# Mutating a minibinder against a Brevundimonas putative tail assembly chaperone

The target is a putative tail assembly chaperone from Brevundimonas.

Target sequence: MANPMKGEVSFETGGDTYVLAYTINALVTLESKLGVTTSQLGELLGANLSMGNLRTLFWAGLLANHDCTEEQAGNLISDIGIQKAGELIGEALSKAFPEAGKSTARPRPAAAGTGKTS

Starting minibinder: SEIPLKSEYTETVEYDGEEVTLELLKLNFDEGVYFADFTLTDEDGNEYPLTVMVENGKPFSMFKYSDEIDKVAKRLVLEAIKENQ

All structures and binding outcomes here are computed predictions, not measurements.

## 1. Pro49Tyr

With tyrosine in place of the binder's Pro49, predicted affinity improves on the starting design. Proline, on strand 4, rests against target Gly46 and Ala47. Tyrosine keeps both contacts and reaches target Glu43, so its larger ring probably helps by covering more surface. The binder shifts, gaining a hydrogen bond from its Lys26 to target Asn48. This mutant becomes the template, the best design so far, on which further mutations are made.

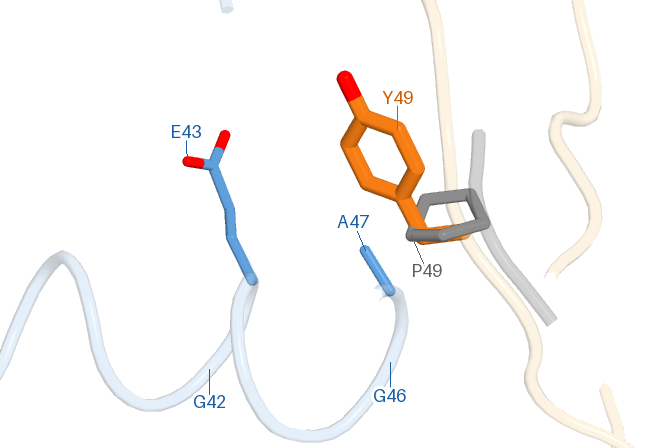
Pro49Tyr near target Glu43, Gly46 and Ala47, with the old side chain gray, the new one orange and target residues blue. These views use one predicted model apiece and draw its polar contacts as dashes; the text goes by what most predictions agree on, which may be fewer bonds.

## 2. Tyr48Arg, Glu55Asp

Given arginine in place of Tyr48 and aspartate in place of Glu55, binding is expected to improve. On strand 4, Tyr48 lies against target Arg106, whereas Arg48 finds no lasting partner. Asp55 touches target Ile82 just as glutamate does. The benefit may come from an accompanying shift: binder Asp37 hydrogen-bonds to the backbone of target Asn48, and binder Phe63 meets target Gly90 and Leu93. Neither mutation can be credited alone, and both enter the template.

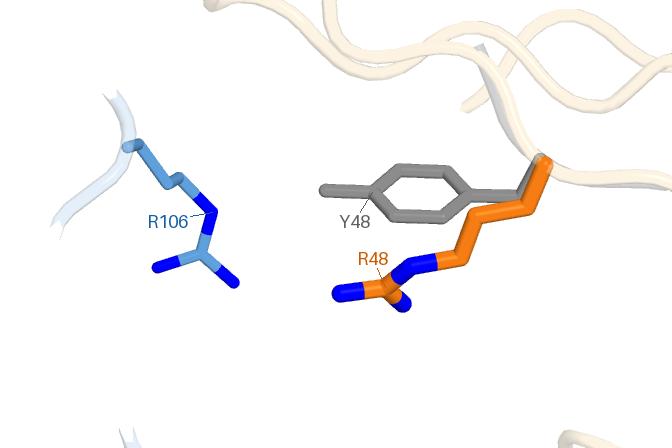
Tyr48Arg near target Arg106, with the old binder laid onto the new pose.

## 3. Asn46Glu, Arg48Tyr, Thr51Gln

Putting glutamate in place of Asn46, tyrosine in place of Arg48 and glutamine in place of Thr51 hurts predicted binding. Of these strand 4 positions, 46 has no steady contact either way, and 48 gains one with target Thr104. Gln51 still touches target Leu49 but lacks threonine's hydrogen bond to the backbone of target Gly46.

As the binder moves, its Asp30 and Phe35 lose packing against target Met51, and its Met53 leaves target Leu49. Those losses may matter as much as the hydrogen bond. The template stays.

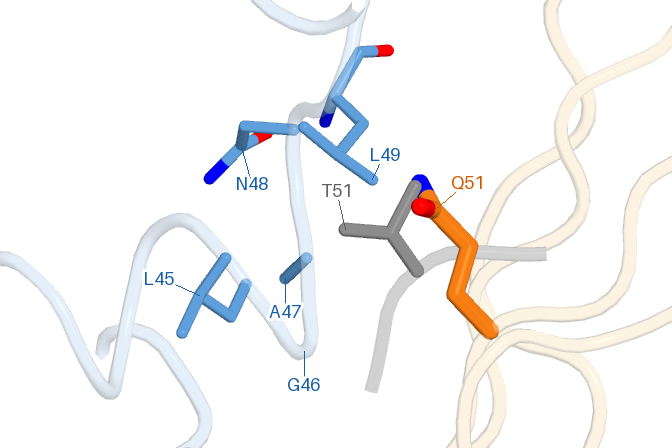
Thr51Gln beside target residues Leu45 through Leu49.

## 4. Phe60Val

The mutant with valine in place of Phe60 is predicted to be a far weaker binder than the template. Phe60, on strand 5, lies against Ile82 and Gln83 of a target helix, and valine is probably too short to cover that patch. The mutant cannot be placed reliably on the target, so its contacts are unknown, and it is dropped.

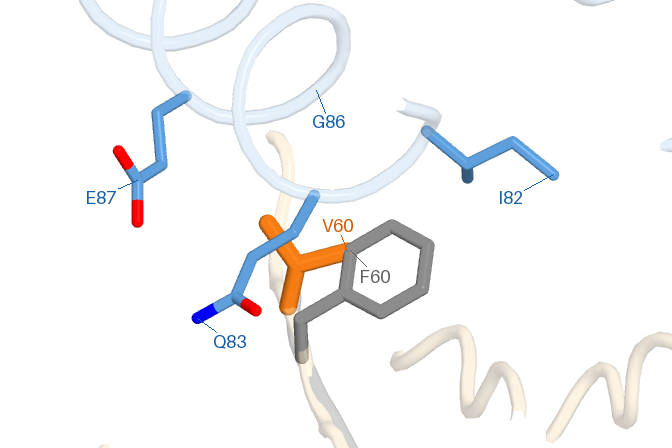
Phe60Val near target Ile82, Gln83, Gly86 and Glu87.

## 5. Glu19Asp, Asp44Ser, Phe60Met

Aspartate in place of Glu19, serine in place of Asp44 and methionine in place of Phe60 make the binder far inferior to the template in predicted binding. No trustworthy complex emerges. Of the three original residues, only Phe60 steadily touches the target. This suggests that a flexible hydrophobic chain is a poor substitute for its flat ring, although the other mutations may contribute. None is kept.

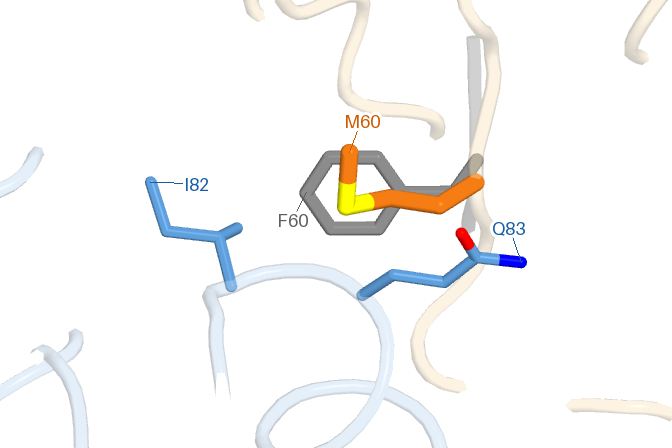
Phe60Met beside target Ile82 and Gln83.

## 6. Glu19Leu, Val33Met, Met62Glu

Carrying leucine in place of Glu19, methionine in place of Val33 and glutamate in place of Met62, the binder is expected to attach much less firmly. Its position on the target becomes uncertain. In the template, Glu19 has no steady contact, Val33 on strand 3 sits against target Met51 and Ile82, and loop residue Met62 covers target Gly86 and Ile89. Crowding at 33 or a charge against the nonpolar patch at 62 could explain the loss. The template is unchanged.

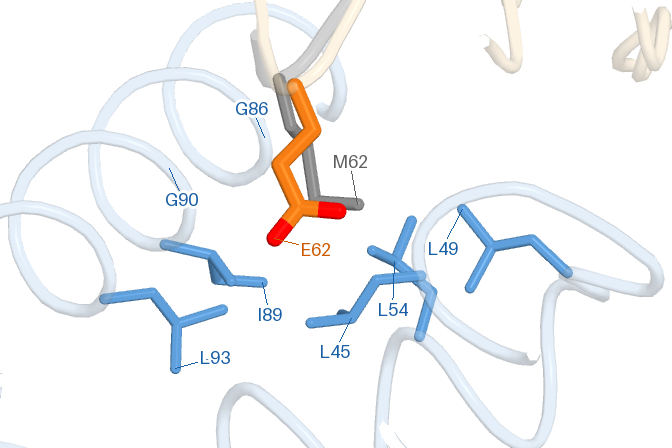
Met62Glu laid onto the earlier pose, near target Leu45, Gly86, Ile89 and Leu93.

## 7. Glu18Trp, Tyr49Leu, Met62His

With tryptophan in place of Glu18, leucine in place of Tyr49 and histidine in place of Met62, predicted affinity declines steeply. There is no dependable pose to inspect. The template's Glu18 has no lasting partner, while its Tyr49 touches target Gly46. Met62 again gives way to a more polar residue beside target Gly86 and Ile89, a plausible cause that this mutant does not isolate. All three mutations are discarded.

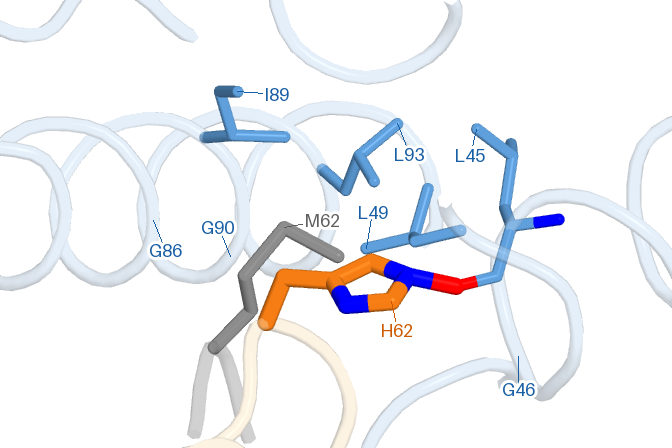
Met62His among target Leu45, Leu49, Gly86, Ile89 and Leu93.

## 8. Gly45Val, Asn46His, Asp55Leu

Given valine in place of Gly45, histidine in place of Asn46 and leucine in place of Asp55, binding is expected to diminish. Along strand 4, position 45 still has no steady partner, His46 gains contact with target Arg106, and Leu55 only grazes target Ile82, which aspartate packs against.

The binder shifts, gaining a hydrogen bond from its Arg48 to target Ser103 but losing one from its Asp30 to the backbone of target Met51. This mixed exchange does not clearly explain the decline. The template stays.

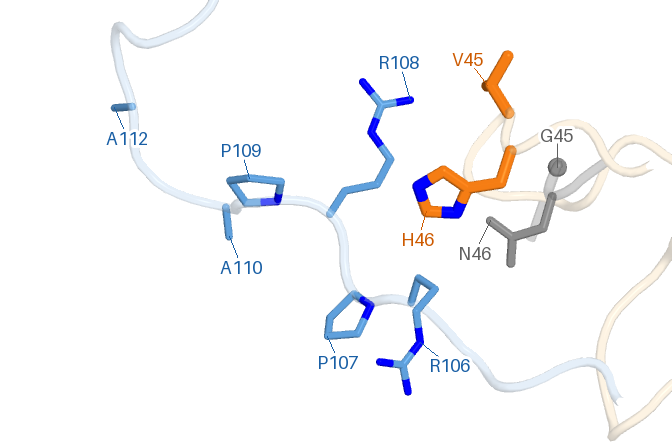
Asn46His and Gly45Val near target Arg106, Pro107 and Arg108.

## 9. Leu50Phe, Thr51Pro, Ser61Thr

Putting phenylalanine in place of Leu50, proline in place of Thr51 and threonine in place of Ser61 greatly helps predicted binding. Leu50 only brushes target Gly46, Phe50 has no steady contact, and Thr61 on strand 5 just reaches target Glu87. Pro51 rests on target Leu45, giving up threonine's hydrogen bond to target Gly46 and contact with target Leu49. That hydrogen bond is evidently dispensable here.

The binder settles differently, with its Lys26 and Asn28 engaging target Ala47. In this pose, binder Glu47 and Tyr49 form backbone-to-backbone hydrogen bonds with target Arg106 and Thr104, respectively. Proline's constrained backbone may favor this fit of strand 4, but the three mutations arrive together. All enter the template.

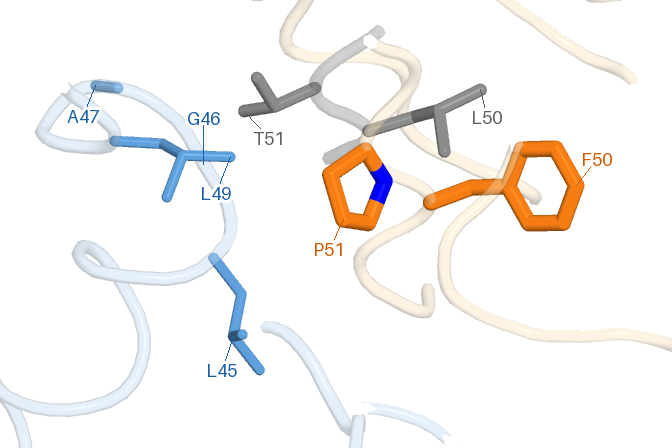
Thr51Pro and Leu50Phe near target Leu45, Gly46, Ala47 and Leu49.

## 10. Thr10Ile, Thr39Val, Arg48Tyr

The mutant with isoleucine in place of Thr10, valine in place of Thr39 and tyrosine in place of Arg48 is predicted to bind about as strongly as the template. Position 10 on strand 1 makes no steady contact either way. Val39 on strand 3 keeps threonine's packing against target Arg106 but has no hydroxyl to hydrogen-bond with it. Position 48 trades target Ala100 and Thr104 for Ala105. These changes seem to be minor or to offset one another, and none is adopted.

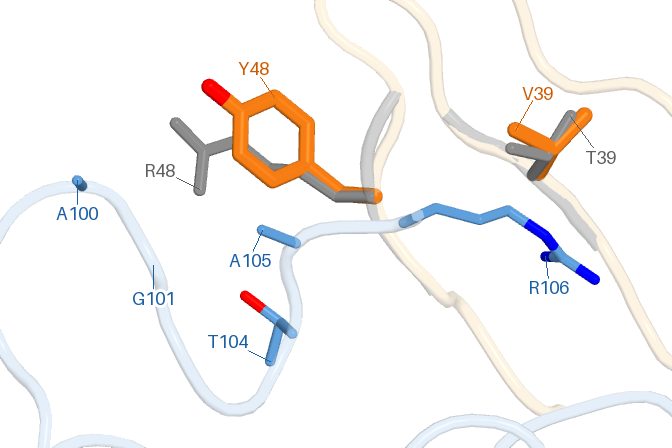
Arg48Tyr and Thr39Val near target Ala100, Thr104, Ala105 and Arg106.

## 11. Asp37Ile

Isoleucine in place of Asp37 leaves the binder far inferior to the template in modelled binding. Asp37, on strand 3, forms a salt bridge with target Arg106 and a hydrogen bond to the backbone of target Ala47. Isoleucine touches target Gly46 and Leu49, but its side chain can make neither polar interaction. The binder moves, and its Glu47 loses the backbone bond to target Arg106. Aspartate seems to hold both target loops in place, despite the like charge of target Glu43 nearby, and it stays.

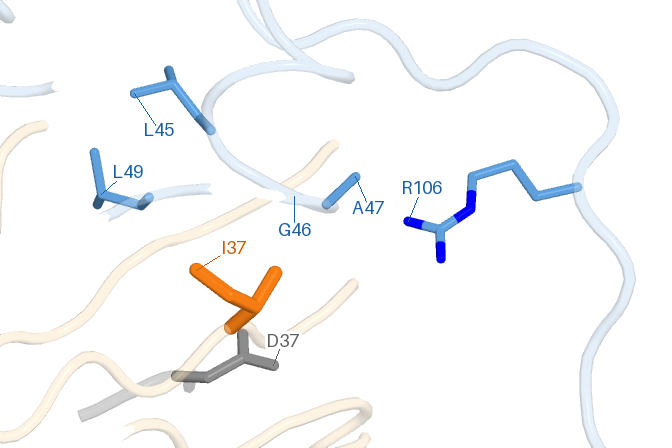
Asp37Ile near target Gly46, Ala47, Leu49 and Arg106.

## 12. Glu47Val, Arg48Lys, Tyr49Phe

Carrying valine in place of Glu47, lysine in place of Arg48 and phenylalanine in place of Tyr49, the binder is predicted to attach far less firmly. Val47 still touches target Arg106 but loses the backbone bond, and Lys48 moves from target Ala100 and Thr104 to Lys102. Phe49 lacks tyrosine's hydrogen bonds to target Glu43 and Thr104, and lies against just Gly46, Ala47 and Ser103 of the target. Although two of the mutations look conservative, strand 4 loses its pairing with the target loop, the likely cause of the drop. The template stands.

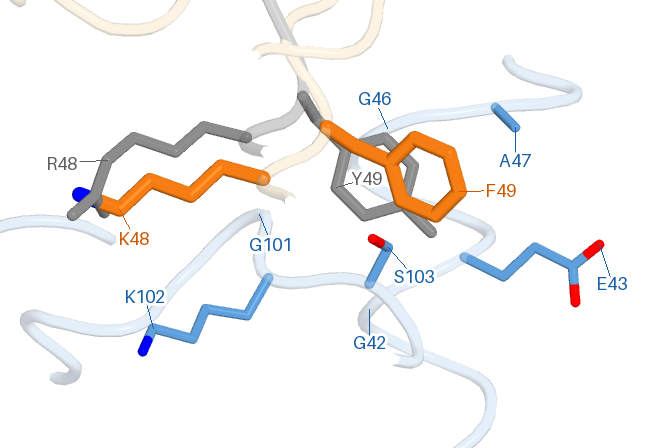
Tyr49Phe and Arg48Lys near target Glu43, Gly46, Ala47, Lys102 and Ser103.

## 13. Asp37Ser

With serine in place of Asp37, predicted affinity falls far below the template's. Serine hydrogen-bonds to the backbone of target Gly46 and Ala47 but cannot form the salt bridge to target Arg106. In the shifted pose, binder Thr39 also stops packing against that arginine. Since both a polar and a hydrophobic replacement fare badly, the negative charge is probably what matters. Asp37 is retained.

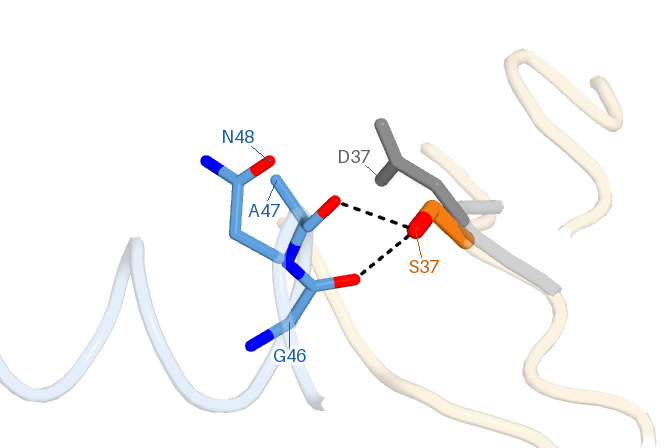
Asp37Ser near target Gly46, Ala47 and Asn48, with the old binder laid onto the new pose.

## 14. Lys26Glu

Given glutamate in place of Lys26, expected binding is essentially unaltered. Lysine, on strand 2, lies against target Ala47 and hydrogen-bonds to its backbone. Glutamate hardly reaches it, and binder Asn28 loses its bond to the same backbone. These contacts appear to contribute little, since even a charge reversal is tolerated. The template keeps lysine.

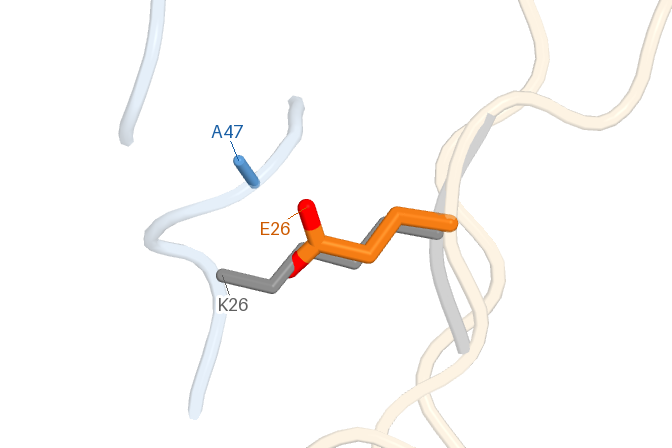
Lys26Glu beside target Ala47.

## 15. Glu47Leu

Putting leucine in place of Glu47 severely hurts predicted binding. Glutamate packs against target Arg106 and pairs with its backbone, whereas leucine has no lasting contact and the binder shifts. Leucine has the same backbone groups, so the side chain presumably helps position them, perhaps through attraction to the positively charged arginine. That would also fit the loss of this bond with Val47 in mutant 12. Glu47 stays.

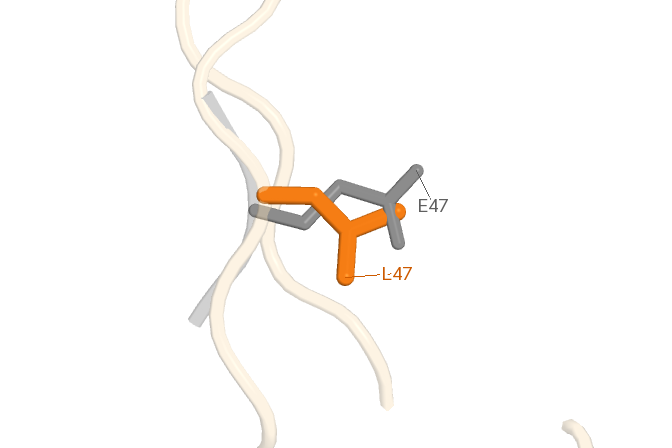
Glu47Leu with the old binder laid onto the new pose and no target residue close enough to draw.

## 16. Lys26Ile, Phe60Ser, Thr61Arg

The mutant with isoleucine in place of Lys26, serine in place of Phe60 and arginine in place of Thr61 is predicted to be much the weaker binder. It has no reliable docked arrangement. The template's Lys26 has already proved replaceable by glutamate, and its Thr61 only skims target Glu87. Suspicion therefore falls on removing the ring from target Ile82 and Gln83, in line with mutants 4 and 5. Nothing is carried forward.

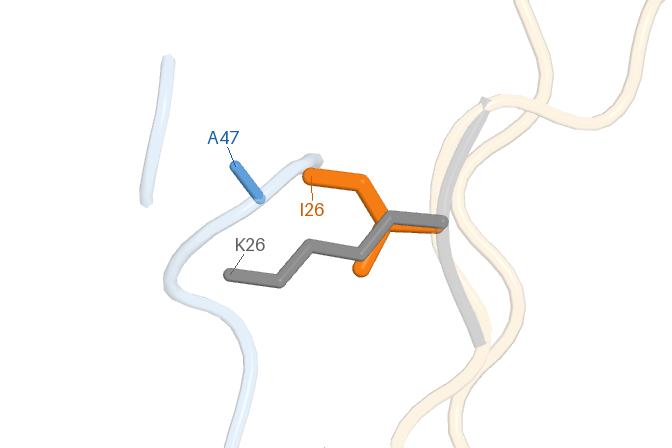
Lys26Ile near target Ala47, with the mutant laid onto the earlier pose.

## 17. Tyr49Val

Valine in place of Tyr49 leaves the binder roughly on par with the template in predicted binding. Valine loses the hydrogen bond to target Glu43 and some packing, yet still touches target Gly42, Leu45, Thr104 and Arg106 and keeps the backbone bond to Thr104. In this pose, backbone pairing seems to matter more than the ring or its hydroxyl, so the missing hydroxyl alone is unlikely to explain mutant 12. Tyrosine remains in the template.

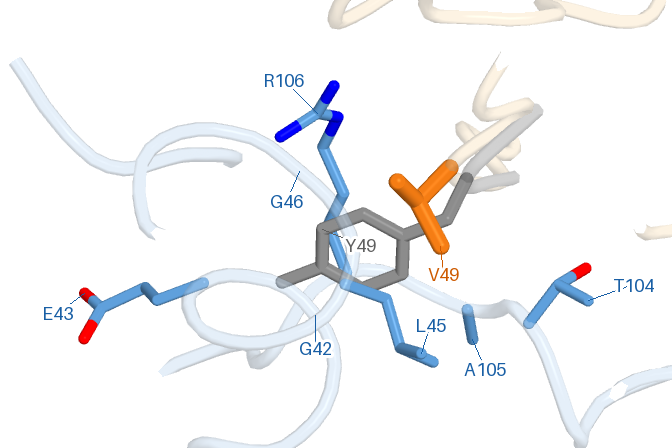
Tyr49Val near target Gly42, Glu43, Leu45, Thr104 and Arg106.

## The best design and what the target wants

The best design is mutant 9, predicted to bind far better than the start. Its accumulated mutations give it Arg48, Tyr49, Phe50, Pro51, Asp55 and Thr61.

Final sequence: SEIPLKSEYTETVEYDGEEVTLELLKLNFDEGVYFADFTLTDEDGNERYFPVMVDNGKPFTMFKYSDEIDKVAKRLVLEAIKENQ

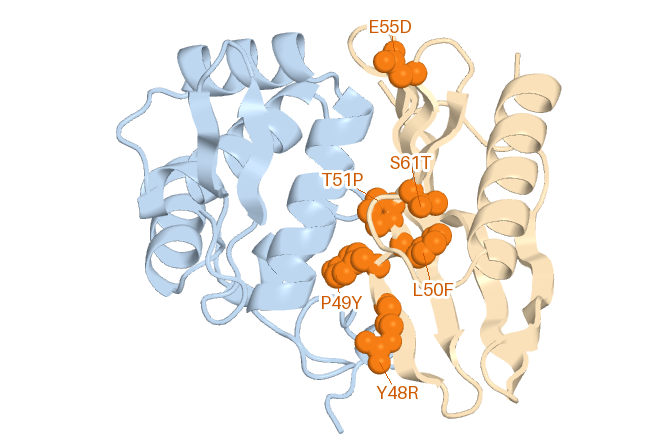
The final complex, with the target pale blue, the binder pale orange and side chains that differ from the start as orange spheres.

The predictions favor a binder that combines hydrophobic cover of the target's helices with a polar grip around target Arg106. Single mutations give the clearest support to three binder residues: the aromatic Phe60 against target Ile82 and Gln83, the acidic Asp37 bridging to target Arg106, and Glu47 pairing with that arginine's backbone. Evidence from combined mutations is less direct, but favors Pro51 alongside Phe50 and Thr61, a compact Val33 and a nonpolar Met62.

Binder positions 26, 39 and 48 appear more forgiving, and 49 accepts tyrosine or valine with its backbone bond to target Thr104 intact. The predictions argue against removing the ring at binder position 60, neutralizing 37 or 47 and, more tentatively, putting a polar side chain at 62.